Antibody mutations against a Halobacteriales DUF4177 protein

The target was a DUF4177 domain-containing protein from Halobacteriales, possibly a single domain of it: MESMADQQFEYRVEPVFLSPTELRNEQYKIQDLLNELAEEGWVYEDTAVVDPSSLLIFFRQPIES

The starting antibody Fv, with chains prefixed H: and L: and each numbered sequentially, was: VH: QVQLVQSGAEVKKPGASVKVSCKVSGYTITDHATHWVRQAPGKGLEWMGGFNPDTGTPIYAQKFQGRVTMTEDTSTDTAYMELSSLRSEDTAVYYCATLTNIDGGYLTLAPWGQGTLVTVSS VL: QSVVTQPPSVSAAPGQKVTISCSGSSSKIGSSPVSWYQQLPGTAPKLLIYDNNKRPSGIPDRFSGSKSGTSATLGITGLQTGDEADYYCGTFKAYRNTTVFGGGTKLTVL

A model of the two together, with the target as the first chain:
């Protein structure tokens, strides 16, 4: 039975810049990112707020060995 | 009333460049992002590129990267699209359009310019 | 499959109802609100529907839009011969700053 400790991952971090214009545009900006990367095999990990207008969103996917 | 008025039709030879203008009235050009869409005869709409509403800088469709330049002249409220190294398959009507929010809705393309026919032939 | 798909053509008689579908993956149609554009013969496209189901001023209420999951639908009731046109769905992808269009649907009113 193989544990998660044996799996290697590649990580990807995407900056997202928020504009003060229309919240709805920013909502779909983040949603677009998540769905695009999910189709490429990236799994959401976490979000870091850098400042009120800047996010870092963390993703991972398995490395083929 | 918002209006986008484009330059007249052009005939070009393969290898040449074309620069299409789009004069905006009713708004200051920097208030909204201008996008460019082309349509080959009998074909559908093809997005070419446009200004990023967050950064005010142009983003180009991958297909045109390296061949297209989009600029704006704020003193005349005029957008420009220049396409270089023209080929016969670049024969199309080229449209400018305004990317905007209507009544708090999501970003959409309205209004559109009348179109500029560019014909590339030997 | 990330292509945005519309039927190439639809037809109906004057006075009838027609629907035009627009479908794609979550990263294309499914994740962002959809606009519909009408292109009458020899003219520029015109915004018909925005934000999935809203009409700009001057568009009659016989034009309607809806979206469910990865599919969007344009509905046209009370068809008129003047509705004969090409219809495009499209959506702005805010992350990449791109617009994605469907392939277009030719409506014939017979």
């Amino acid at each position: 039975m193989e544990s998660m400790a044996d799996q290697q991952f590649e990580y990807r971090v995407e900056p997202v810049f928020l504009s003060p214009t229309e919240l709805r545009n920013e909502q779909y900006k983040i949603q677009d990112l998540l769905n695009e990367l999910a189709e490429e095999g990236w799994v959401y990990e976490d979000t870091a707020v850098v400042d009120p207008s800047s996010l870092l969103i963390f993703f991972r996917q398995p490395i083929e060995s | 009333q918002v209006q986008l008025v484009q330059s007249g039709a052009e005939v070009k030879k393969p290898g040449a460049s074309v620069k299409v203008s789009c004069k905006v009235s009713g708004y200051t050009i920097t208030d909204h992002a201008t996008h460019w869409v082309r349509q080959a005869p009998g074909k559908g709409l093809e997005w070419m590129g446009g200004f990023n509403p967050d950064t005010g800088t142009p983003i180009y469709a991958q297909k045109f990267q390296g061949r297209v330049t989009m600029t704006e002249d704020t003193s005349t409220d005029t957008a420009y699209m220049e396409l270089s190294s023209l080929r016969s398959e670049d024969t199309a009507v080229y449209y400018c359009a305004t990317l905007t929010n209507i009544d708090g809705g999501y970003l959409t393309l309205a209004p559109w310019g009348q179109g500029t026919l560019v014909t590339v032939s030997s | 499959q990330s292509v945005v798909t519309q039927p190439p053509s639809v037809s109906a008689a004057p006075g009838q109802k027609v629907t035009i579908s627009c479908s794609g993956s979550s990263s294309k149609i499914g994740s962002s609100p959809v606009s519909w554009y009408q292109q009458l013969p020899g003219t520029a496209p015109k915004l018909l529907i925005y934000d999935n189901n809203k009409r700009p001023s001057g568009i009659p209420d016989r034009f309607s839009g809806s979206k469910s999951g990865t599919s969007a639908t344009l509905g046209i009731t009370g068809l008129q011969t003047g509705d004969e046109a090409d219809y495009y769905c499209g959506t702005f992808k805010a992350y990449r700053n791109t617009t994605v269009f469907g392939g277009g649907t030719k409506l014939t009113v017979l």

Every structure, gain and loss described here was computed rather than measured.

The first step combined L:S26T with L:G30P, and the modelled interface deteriorated. The CDR-L1 backbone at L:Ser26 had hydrogen-bonded to the target's Glu39, while L:Gly30 had brushed Gln31 (target residues carry no prefix). Neither replacement held a contact, and L:Ser25 also lost Glu39. Branched threonine and rigid proline may have distorted the loop. The starting design remained the template.

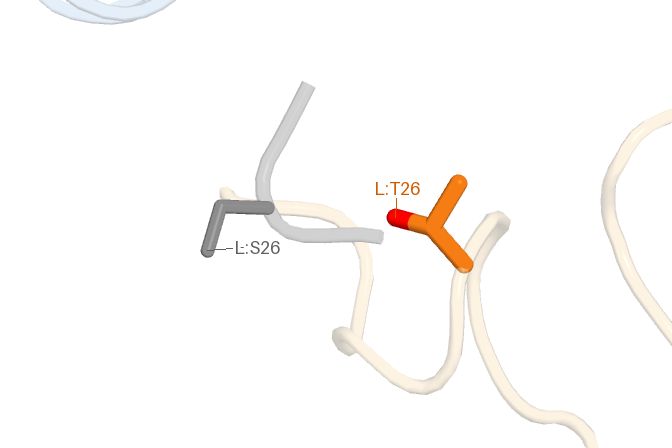
L:S26T, with the old binder overlaid on the new pose and no target residue close enough to draw; close-ups show old side chains gray, new ones orange and the target blue. The close-ups each come from a single predicted structure, whose polar contacts are dashed; some don't hold up in repeat predictions, and the text doesn't count them.

With H:Y106T and L:A94W, the design ranked worse and could not be placed reliably. H:Tyr106 in CDR-H3 had rested against Asn25 and Tyr28, and L:Ala94 in CDR-L3 had met Lys29 while its backbone bonded to Asp32. Threonine probably covered too little surface, or tryptophan needed too much room.

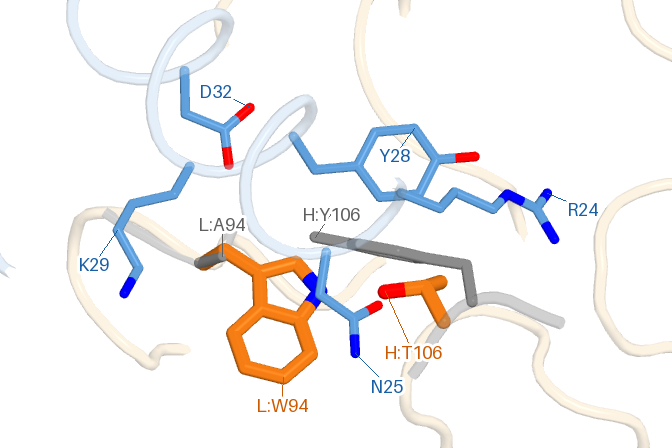
L:A94W and H:Y106T beside Arg24, Asn25, Tyr28, Lys29 and Asp32.

L:S27N, L:S31N and L:A94E came next, and predicted affinity was far lower, with no dependable pose. L:Ser27 had hydrogen-bonded to Glu39, and L:Ser31 to Gln31 and Asp32. Longer asparagines may have spoiled that geometry, and glutamate would have brought negative charge close to Asp32.

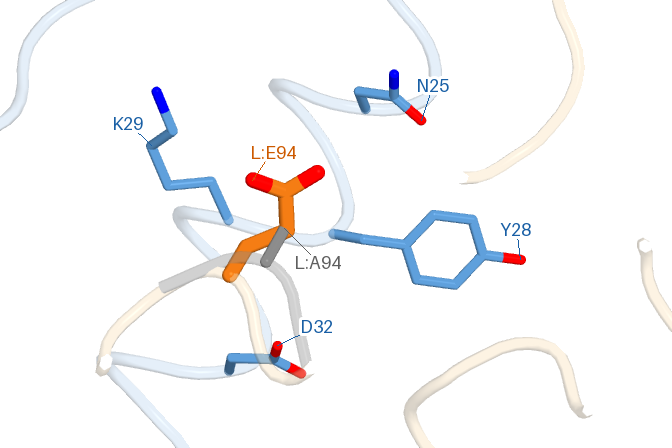
L:A94E with Asn25, Tyr28, Lys29 and Asp32.

After H:N101R, H:T108V and L:A94G, the modelled interface deteriorated. H:Asn101 had contacted Glu22 and hydrogen-bonded to Asn25, which arginine only skimmed. Glycine merely grazed Lys29, and H:108 stayed clear of the target. The salt bridge from L:Asp51 to Arg24 also disappeared, suggesting a wider shift that could not be assigned to one mutation.

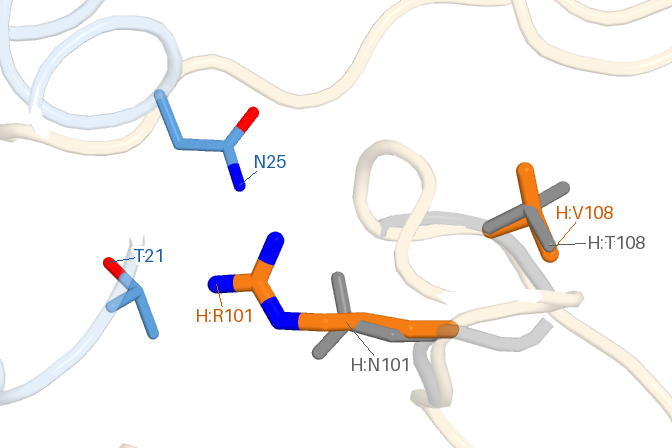
H:N101R and H:T108V near Thr21 and Asn25, with the old binder overlaid on the new pose.

A step carrying H:D54Y, L:S27D, L:P33D and L:K54D ranked far worse and left the pose uncertain. It removed the H:Asp54 salt bridge to Lys29 and replaced L:Pro33, which had lain against Tyr28. Aspartate at L:54 might have suited nearby Arg24, but at L:27 it would have faced Glu36 and Glu39, making repulsion plausible.

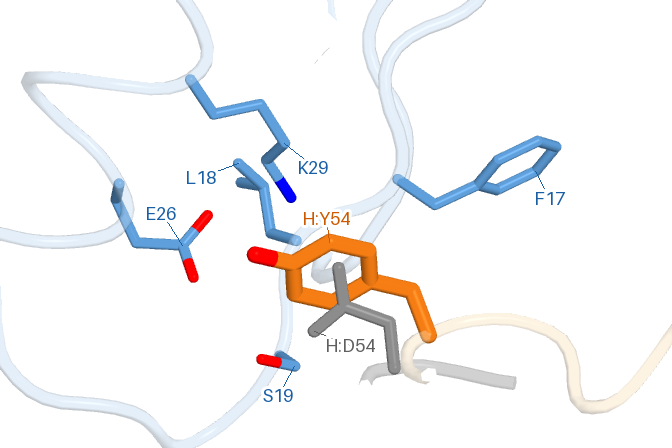
H:D54Y among Phe17, Leu18, Ser19, Glu26 and Lys29.

For L:S32Y with L:Y95K, predicted affinity was much lower, and no convincing complex emerged. L:Ser32 had hydrogen-bonded to Asp32. L:Tyr95 had bonded to Glu14 on a strand while leaning against helical Lys29 and Leu33, a double role that a flexible lysine would probably fill poorly.

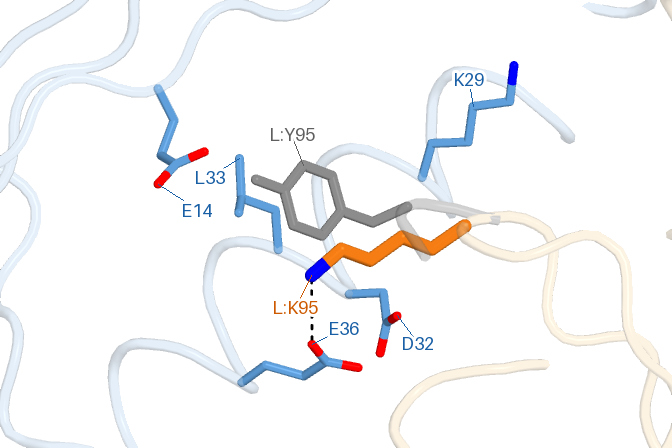
L:Y95K with Glu14, Lys29, Asp32, Leu33 and Glu36.

The pairing of L:D51T and L:K93G ranked far worse, without a trustworthy pose. L:Asp51 had formed a salt bridge with Arg24, and L:Lys93 with Asp32. The neutral replacements could make neither, although the relative importance of the bridges was unresolved.

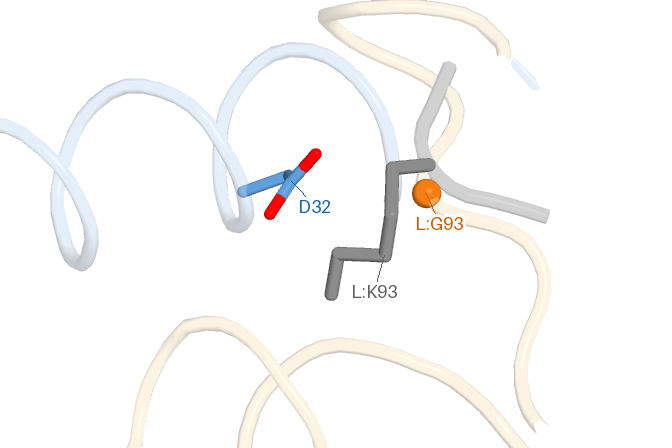
L:K93G opposite Asp32.

With H:P53T, H:G105A and H:L107Y, the modelled interface improved. H:Tyr107 lay against Asn25 as leucine had, H:Ala105 stayed at the fringe of Arg24, and H:53 remained out of contact. L:Tyr95 gained a hydrogen bond to the Pro15 backbone, while H:Asn101 lost its bond to Asn25. These contacts did not clearly explain the gain. This design became the template.

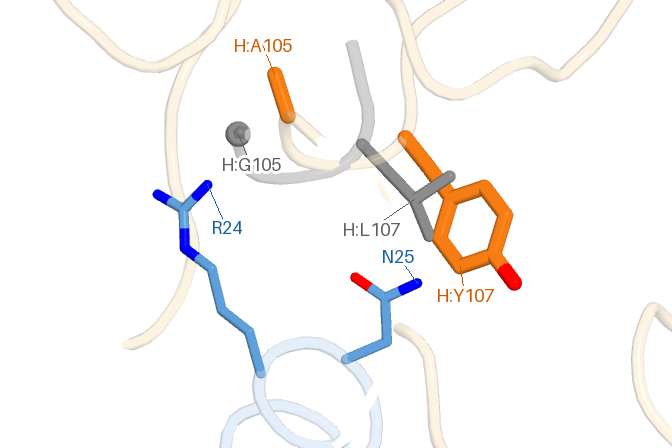
H:L107Y and H:G105A near Arg24 and Asn25.

The next step introduced H:T100V, H:Y106F, L:K28T and L:A94G, and predicted affinity was higher. Phenylalanine kept the contacts with Asn25 and Tyr28, so the hydroxyl appeared dispensable. L:Gly94 gave up Lys29 but retained the backbone bond to Asp32, and the other mutated positions lay off the interface. CDR-L1 traded hydrogen bonds with Asp32 for new ones with Asn35 and Glu39. L:A94G had also appeared in a worse design, so its own effect was unclear. All four mutations entered the template.

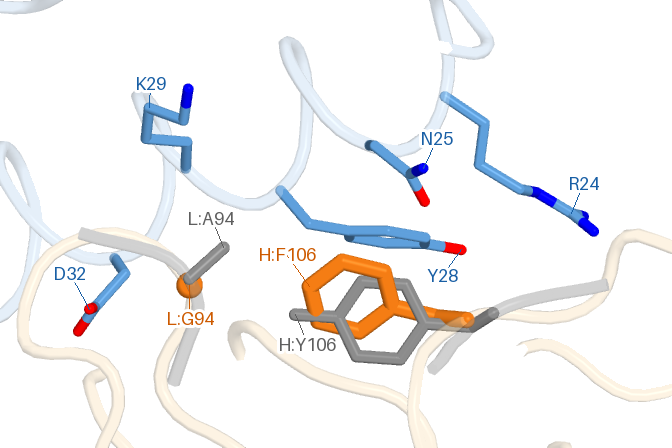
H:Y106F and L:A94G with Arg24, Asn25, Tyr28, Lys29 and Asp32.

H:F106L, L:S27D and L:D51S together ranked far worse, and the pose became unreliable. The ring against Asn25 and Tyr28 was gone, and aspartate again replaced the serine bonded to Glu39, probably clashing with its charge. L:Asp51 had been only marginally in contact with Arg24 in this template.

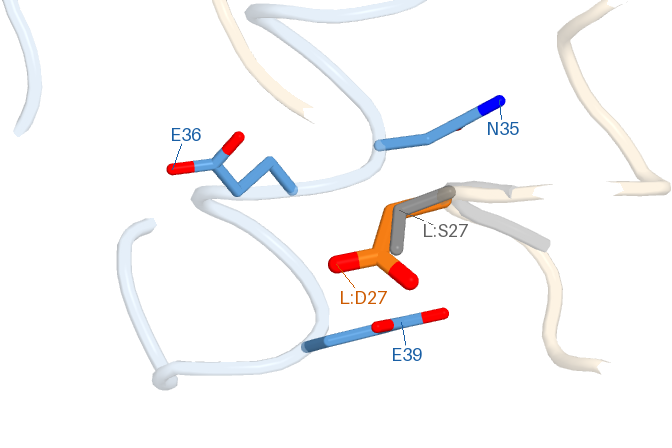
L:S27D near Asn35, Glu36 and Glu39, with the variant overlaid on the earlier pose.

Following L:S31T and L:Y95R, the modelled interface deteriorated sharply. Threonine preserved the serine's hydrogen bond to Asn35. Arginine made salt bridges with Glu14 and Glu36, but approached positively charged Arg12 and lost tyrosine's contacts with Pro15, Val16 and Lys29. The new bridges apparently could not replace the ring's broad fit.

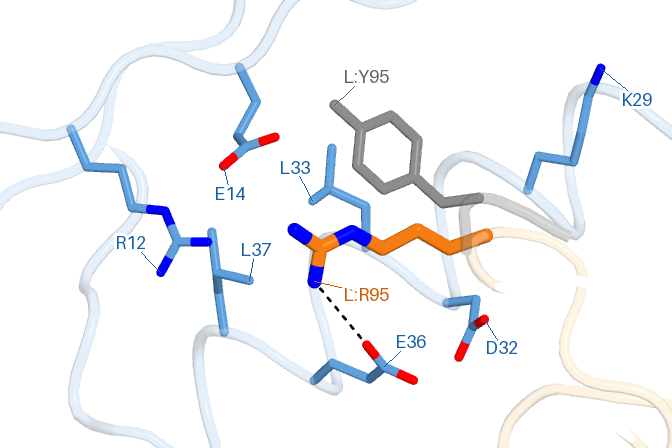
L:Y95R among Arg12, Glu14, Lys29, Asp32, Leu33, Glu36 and Leu37.

H:G104F with H:F106L gave lower predicted affinity. H:Phe104 reached Glu22, where glycine had only brushed Arg24, but H:Leu106 lost Tyr28 and scarcely reached Asn25. A ring added nearby did not seem to compensate for the one removed.

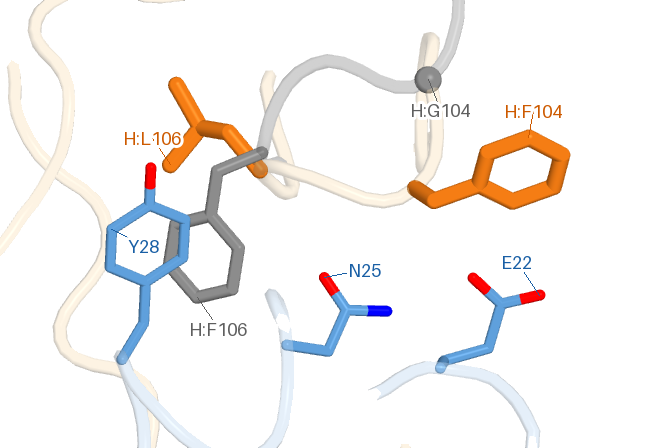
H:F106L and H:G104F beside Glu22, Asn25 and Tyr28.

The combination of L:S26K and L:R96F ranked better. L:Arg96 had formed a salt bridge with Glu36 but sat near Arg12. Phenylalanine kept the backbone bond to Asp32 and settled against Asp32, Leu33, Glu36 and Leu37, plausibly covering hydrophobic surface while relieving repulsion. L:Lys26 retained only the backbone bond to Glu39, and L:Ser27 gained a hydrogen bond to Glu36. Both mutations joined the template.

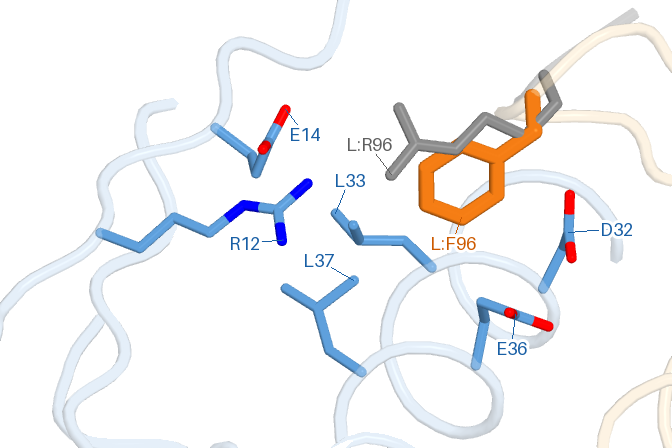
L:R96F with Arg12, Glu14, Asp32, Leu33, Glu36 and Leu37.

When L:Y95K was paired with L:F96W, predicted affinity was far lower. Lysine formed a salt bridge with Glu14 and kept the bond to the Pro15 backbone, but lost the ring's close fit along Glu14 to Val16 and against Lys29. Tryptophan hydrogen-bonded to Glu36 while losing Asp32 and Leu37. Both changes seemed to trade snug packing for polar contacts.

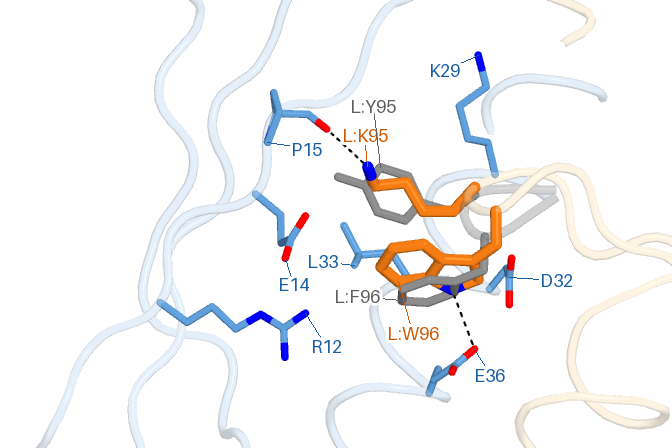
L:Y95K and L:F96W among Arg12, Glu14, Pro15, Lys29, Asp32, Leu33 and Glu36.

With H:F106P, L:K26D and L:P33R, the modelled interface deteriorated greatly. H:Pro106 still met Asn25 and Tyr28, and L:Arg33 kept Tyr28 while adding a salt bridge to Asp32. However, L:Asp26 lost the backbone bond to Glu39, and the flanking serines lost bonds to Glu39 and Glu36. Negative charge may have pushed CDR-L1 away from these glutamates.

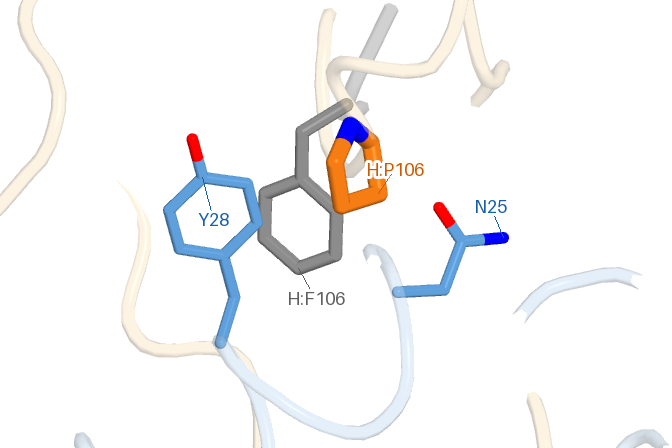
H:F106P against Asn25 and Tyr28.

H:D54G together with H:F106N ranked worse. Glycine gave up the salt bridge to Lys29, and asparagine kept Tyr28 but no longer reached Asn25. A new bond from L:Ser31 to the Gln31 backbone apparently did not offset these losses.

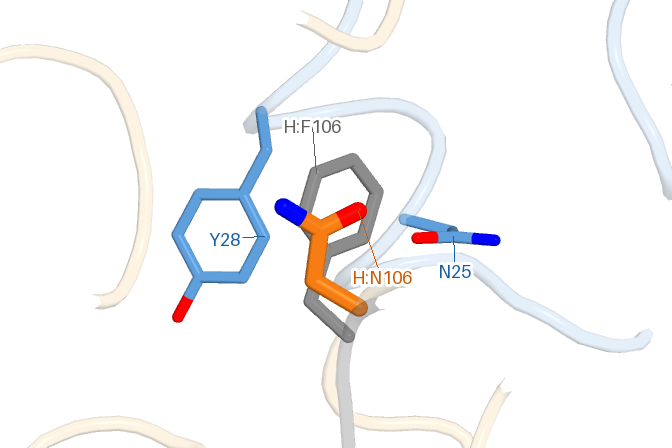
H:F106N beside Asn25 and Tyr28.

The best design was the template formed by L:S26K and L:R96F, which also carried H:P53T, H:T100V, H:G105A, H:Y106F, H:L107Y, L:K28T and L:A94G. It ranked far better than the start, with a confidently predicted interface.

Its sequence was: VH: QVQLVQSGAEVKKPGASVKVSCKVSGYTITDHATHWVRQAPGKGLEWMGGFNTDTGTPIYAQKFQGRVTMTEDTSTDTAYMELSSLRSEDTAVYYCATLVNIDGAFYTLAPWGQGTLVTVSS VL: QSVVTQPPSVSAAPGQKVTISCSGSKSTIGSSPVSWYQQLPGTAPKLLIYDNNKRPSGIPDRFSGSKSGTSATLGITGLQTGDEADYYCGTFKGYFNTTVFGGGTKLTVL

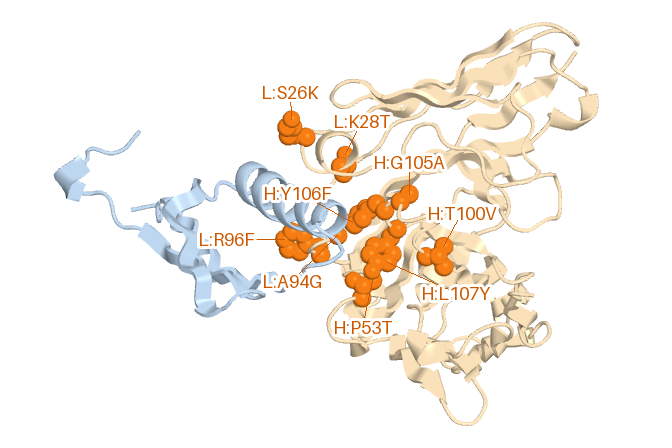
The final complex, with the target pale blue, the binder pale orange and side chains differing from the start as orange spheres.

The predictions favored a binder that followed the target's helical surface from Arg24 to Glu39 and reached the neighboring strand at Glu14 to Val16. Aromatic residues carried much of this interface: tyrosine at L:95 between strand and helix, phenylalanine at L:96 against Leu33 and Leu37, and phenylalanine or tyrosine at H:106 against Asn25 and Tyr28, which L:Pro33 also touched. Around them, the favored designs kept small serines at L:25, L:27 and L:31 for hydrogen bonds to Asn35, Glu36 and Glu39, and alanine or glycine at L:94 with its backbone bonded to Asp32. Complementary charges completed the site, with H:Asp54 facing Lys29, L:Asp51 facing Arg24, and L:Lys93 facing Asp32 and Glu36.

The predictions disfavored designs with acidic residues at L:26 or L:27, lysine or arginine at L:95, large side chains at L:94, or no aromatic ring at H:106. Because mutations always came in groups, these preferences were inferences, best supported where they recurred. New salt bridges did not rescue designs that gave up aromatic packing.